Biochemist: What surface does this nanobody cover on its target, an ArnR1-like winged helix-turn-helix domain-containing protein from Candidatus Bathyarchaeota archaeon?

The target sequence: MLKRYIKEIYPRAYMNKVKDNPLKIKMKLENICVAHSFFILSALKLNSNPLSIPEIAREISRLTMGKITLQDQQARGPTQTLAKRGLLREIPTYYGSRKITKYVITPLGLRYLDALERFLEALKD

The starting nanobody: QVQLAESGGGLVQPGGSLRLSCSASGGISDLNAMGWYRQAPGKQRELVASILGRWFNVTNYADSVKGRFTISRDNVEKRVYLEMNNLKPEDTAVYYCNAIWNGRDYWGQGTQVTVSS

Computed backbone of the complex, before any changes:
């Protein structure tokens, strides 16, 4: 669903050419859908509190009026990958007997989101 | 602190057009989540249009206004707009500008749009 949205806006770039350009910073995107990164990072940028995977998924739906929806399991992999790359920080949080990992965007994540947005805007020829 | 002010409402005949404007002031440094809501008498406030992103904009519209309304943003002037075309009596409402900043919703005072013969 997120891939379809980006495909509608930038079909050529989405399908084949996002990483095949000499722009050096794009190489870190190969394991993350560009659309997932934009929405996950945006959701976390717009919230002052850390969010869990289900809360991130719900926030993406709210910010897009339900046009973009991720199930928890669809959001989990991309969110964990962003954290592994230092764009998010994991915050273990306890509620009763359960541990729930929450995420906050890092300064590197904010710079990455800004660069990603400029890149996506440049593809709107 | 963030302050939002709407303008551009008024009385218009069916089929007419209006352009709403919302200015943002205060300490907000990023207008990357803005929207327009409306509320008709006796009804709940509903989301009409939203724009997400700073440099790359993702826009969304309520089905009832899709194709007739256009949201846009000017980050230099710190304004968001709602271009409303082919207005119908059911579009009559108070329209509110909304911004999300640091996890909080901010609202303007609203501007009345009346579509009547």

Structural biologist: A mostly helical face, with the target's hydrophobic F38, F39, L46 and L63 and a charged stretch around E117. Structures and binding outcomes here are all predictions from modeled interfaces, not measurements. Numbering runs sequentially along each chain. Swaps are always in the binder, and the partners I list are the target's. Each round is compared with the template, the best design so far.

Biochemist: The first round is W55Y, in CDR2. What does the tryptophan touch?

Structural biologist: It lies against D114, E117 and R118, hydrogen bonding to D114 and, through its backbone, to E117. Computed binding is essentially unchanged, so the template stays. Tyrosine keeps the packing and trades the D114 bond for one to R118, apparently an even exchange.

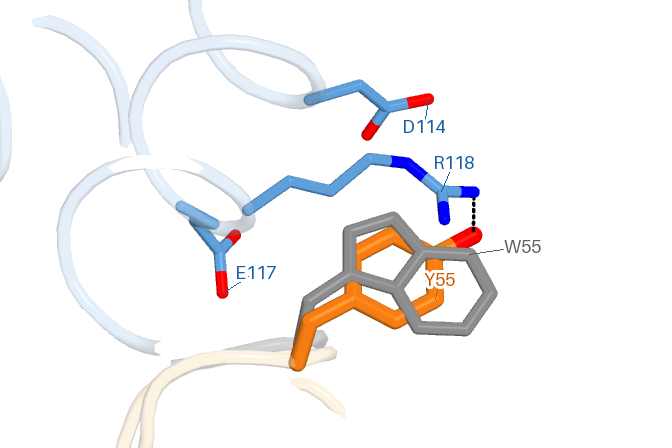
W55Y beside target D114, E117 and R118, with the old side chain gray, the new one orange and target residues blue. Dashes in these pictures mark polar contacts in a single prediction; the description keeps to bonds found in a majority of the models.

Biochemist: What about W55R, putting a charge there?

Structural biologist: Against the same tryptophan contacts, predicted binding again holds level, and W55 stays. Arginine forms a salt bridge with D114 but sits near the positive R118, so attraction and repulsion may cancel.

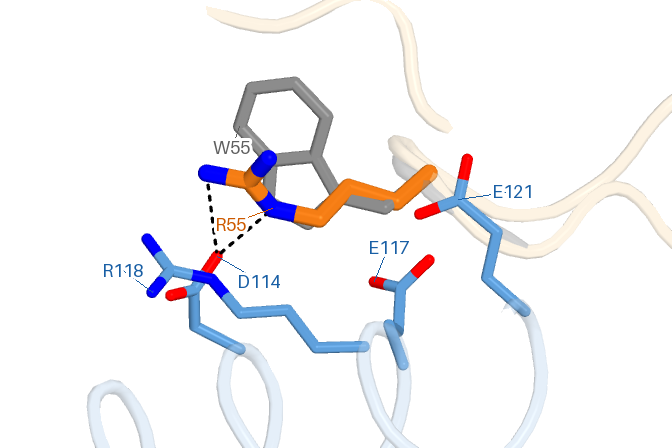
W55R with target D114, E117, R118 and E121.

Biochemist: And S50Y, also in CDR2?

Structural biologist: The serine only grazes L63 and M65. The variant is a poorer predicted binder and is dropped. It has no reliable modeled pose, so I can only suggest that the ring lacks room.

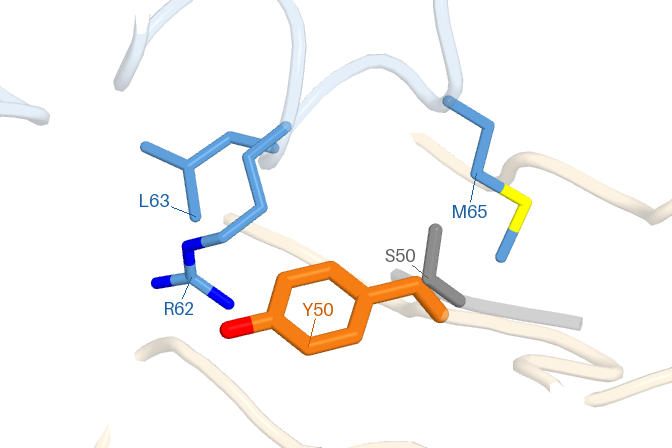
S50Y near target R62, L63 and M65.

Biochemist: How does L52M fare?

Structural biologist: This CDR2 leucine nestles against F38, F39 and L63. With methionine, computed binding goes down, so leucine stays. The model settles on no convincing arrangement; perhaps this hydrophobic patch needs leucine's particular shape.

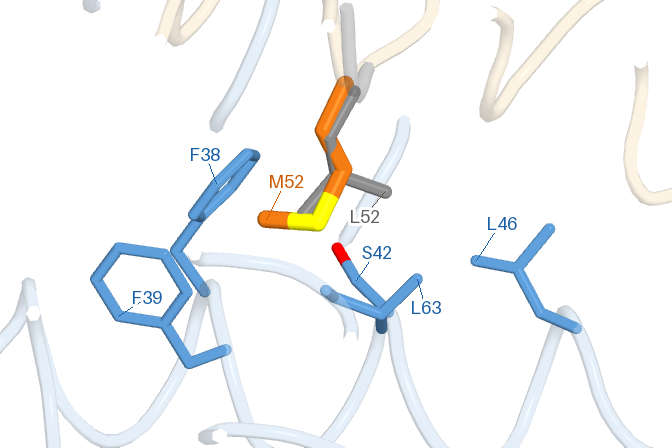
L52M among target F38, F39, S42, L46 and L63.

Biochemist: Back to position 55, with W55I?

Structural biologist: That replaces the tryptophan resting on D114, E117 and R118. The design is predicted to bind more tightly and becomes the template. Isoleucine keeps the backbone bond and packs against E117, R118 and E121. The binder's R54 now forms a salt bridge with D114, though it also nears R118. A side chain more compact than tryptophan, tyrosine or arginine may make room for that pairing.

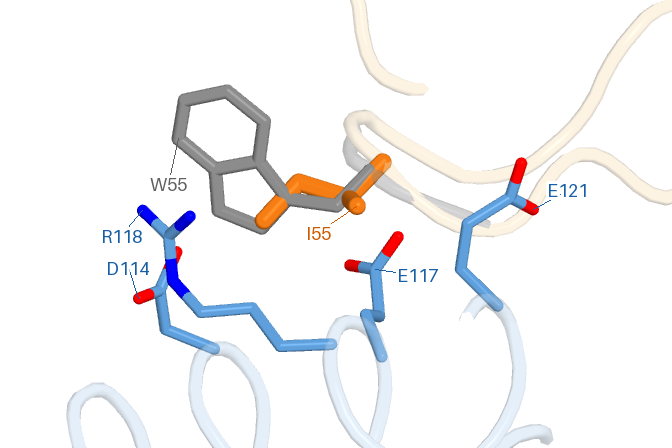
W55I alongside target D114, E117, R118 and E121.

Biochemist: What happens with N102R, in CDR3?

Structural biologist: The asparagine just brushes L46 and S48. Computed binding hardly moves, and the swap is left behind. Arginine makes equally little contact, which probably explains the indifference.

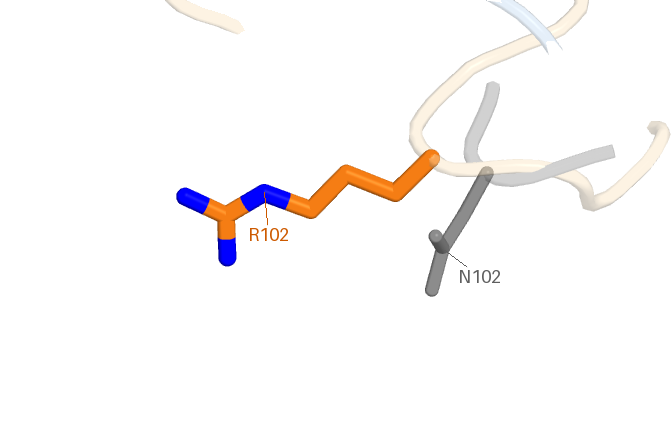
N102R with the old binder laid onto the new pose and no target residue close enough to draw.

Biochemist: And I100W, in the same loop?

Structural biologist: In the template, isoleucine scarcely reaches L46, R62 and L63. This variant is expected to be a much stronger binder and takes over as template. Tryptophan packs against all three and hydrogen bonds to E59. Its broad ring likely fills unused space while offering an NH to the acid.

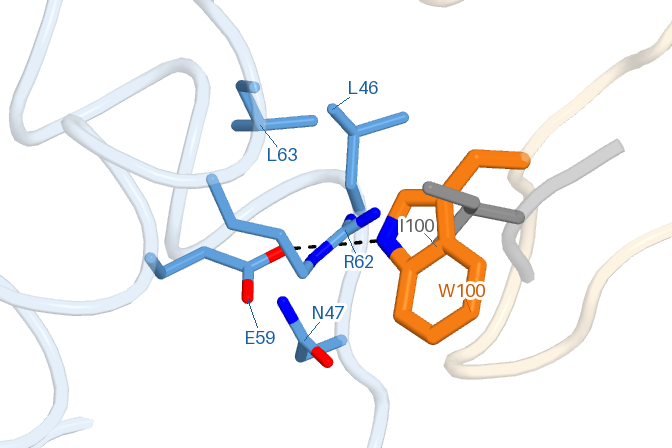
I100W with target L46, N47, E59, R62 and L63.

Biochemist: What does F56L do in CDR2?

Structural biologist: The phenylalanine contacts F38, E117, L120 and K124, with a backbone bond to E117. Computed binding goes down sharply, so F56 stays. Leucine still reaches F38, E117 and L120, and adds E121 and a backbone bond to K124. But the binder's N32, A33 and V58 lose their packing on K45, L46 and F39, respectively. The aromatic ring may help seat the whole nanobody.

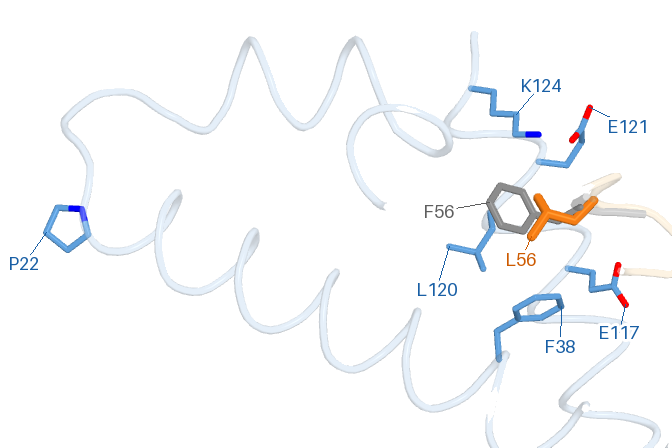
F56L among target F38, E117, L120, E121 and K124.

Biochemist: Next comes a pair, N32Y in CDR1 and N57Q in CDR2.

Structural biologist: N32 rests on K45 and L46, while N57 has no consistent partner. Together the swaps give a better predicted binder, and both enter the template. Y32 keeps those contacts and adds packing and a hydrogen bond with S42; Q57 only skims K124. The tyrosine looks the likelier contributor, but neither swap is tested alone.

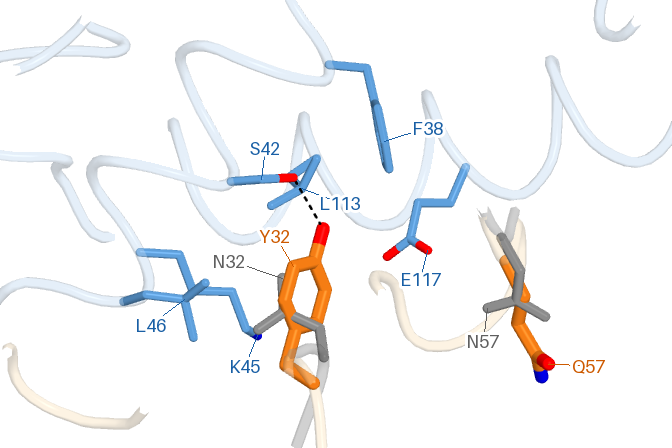
N32Y and N57Q, shown with target residues including F38, S42, K45 and L46.

Biochemist: What about G103V, in CDR3?

Structural biologist: The glycine makes a backbone-to-backbone hydrogen bond with L46. The variant is predicted to bind far more weakly and is discarded. Valine touches N47 and S48, but that bond is gone. Glycine probably permits a close approach or backbone conformation that valine cannot.

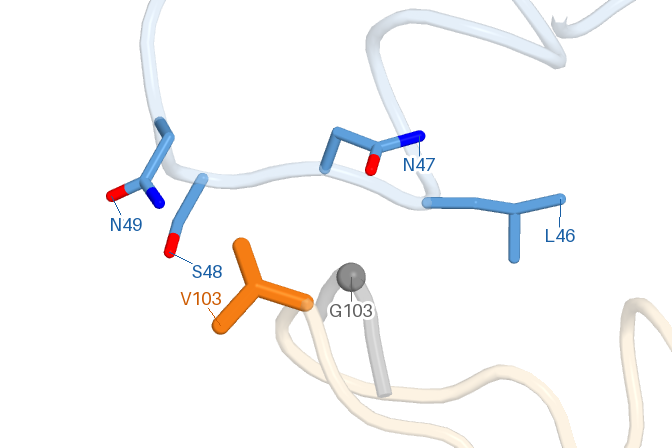
G103V next to target L46, N47, S48 and N49.

Biochemist: And G53R, at a CDR2 glycine?

Structural biologist: G53 has only glancing contact with F38 and E117. With arginine, the design is expected to be a much weaker binder, so glycine remains. No trustworthy pose emerges. The loop may need glycine's flexibility or have no space for a long side chain.

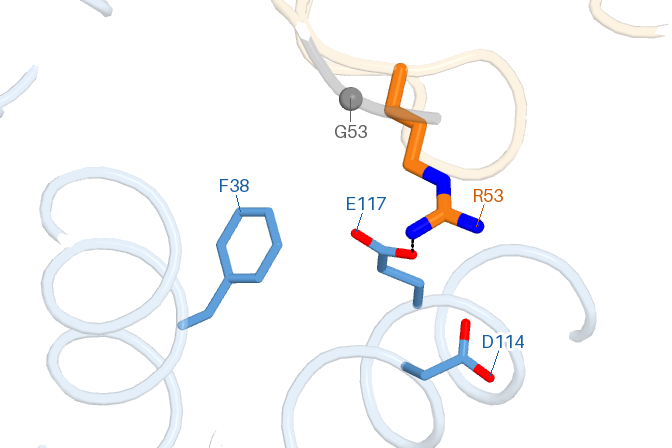
G53R near target F38, D114 and E117.

Biochemist: Suppose G53F is combined with D105N?

Structural biologist: Besides that lightly touching glycine, this changes a CDR3 aspartate that forms a salt bridge with R62. Computed binding goes down steeply, and neither swap is kept. The pose is again uncertain. Bulk at 53 would fit the arginine result, but removing the charge at 105 could also matter.

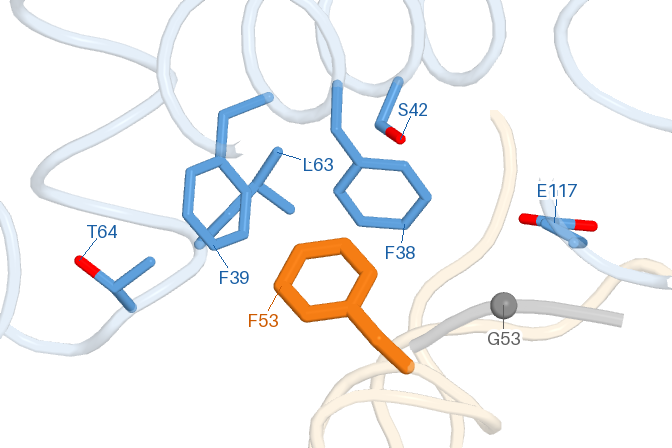
G53F with target F38, F39, S42, L63, T64 and E117.

Biochemist: How about S50T together with N102I?

Structural biologist: In the current template, S50 rests against M65, and N102 has a backbone bond to L46 plus hydrogen bonds to S48. Predicted binding is about the same, so the template stands. Threonine retains the M65 contact; isoleucine keeps the L46 bond and packs on S48 instead of bonding to it. Both seem tolerated, though opposing effects could be hidden.

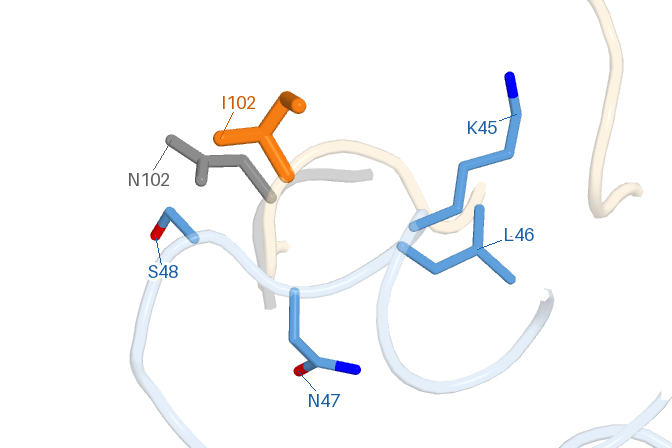
N102I beside target K45, L46, N47 and S48.

Biochemist: What does L52I do, with the same atoms rearranged?

Structural biologist: The leucine still sits against F38, F39 and L63. Its isomer gives a far poorer predicted binder and is set aside. Isoleucine touches only L63, losing both aromatic partners. Branching nearer the backbone seems to spoil the fit, and with methionine also disfavored, shape appears to matter beyond hydrophobicity.

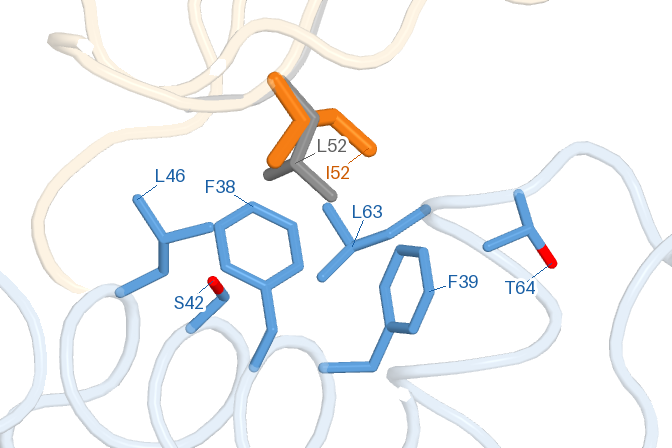
L52I among target F38, F39, S42, L46, L63 and T64.

Biochemist: And N102Q?

Structural biologist: Asparagine here bonds to the L46 backbone and to S48. Computed binding shows no real change, and N102 stays. Glutamine keeps only the backbone bond to L46, suggesting that the S48 bonds add little.

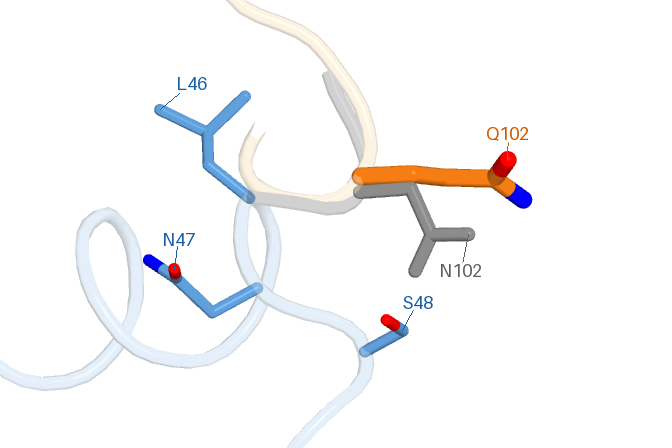
N102Q near target L46, N47 and S48.

Biochemist: Which design comes out best overall?

Structural biologist: The template carrying N32Y, W55I, N57Q and I100W. It is expected to be a much stronger binder than the start, although its modeled interface is only moderately confident.

Its sequence: QVQLAESGGGLVQPGGSLRLSCSASGGISDLYAMGWYRQAPGKQRELVASILGRIFQVTNYADSVKGRFTISRDNVEKRVYLEMNNLKPEDTAVYYCNAWWNGRDYWGQGTQVTVSS

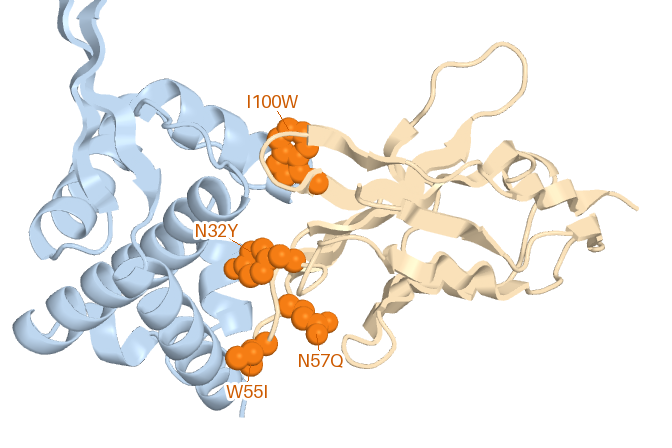
The final complex, with the target pale blue, the binder pale orange and side chains that differ from the start as orange spheres.

Biochemist: So what does this target want from a binder?

Structural biologist: The predictions favor leucine at binder position 52 against the target's F38, F39 and L63, and phenylalanine at 56 against F38 and L120. They favor tryptophan at 100, spanning L46, E59 and R62, and a compact hydrophobic residue at 55, with the binder's R54 reaching D114. Tyrosine at 32 suits S42, though its support comes from a paired swap. Salt bridges from binder D30 to K45 and D105 to R62 are present, but their separate worth is untested.

Binder position 102 accepts varied side chains. The predictions favor keeping glycine at 53 and 103 and a small residue at 50, and avoiding bulk at those three sites, methionine or isoleucine at 52, and leucine at 56.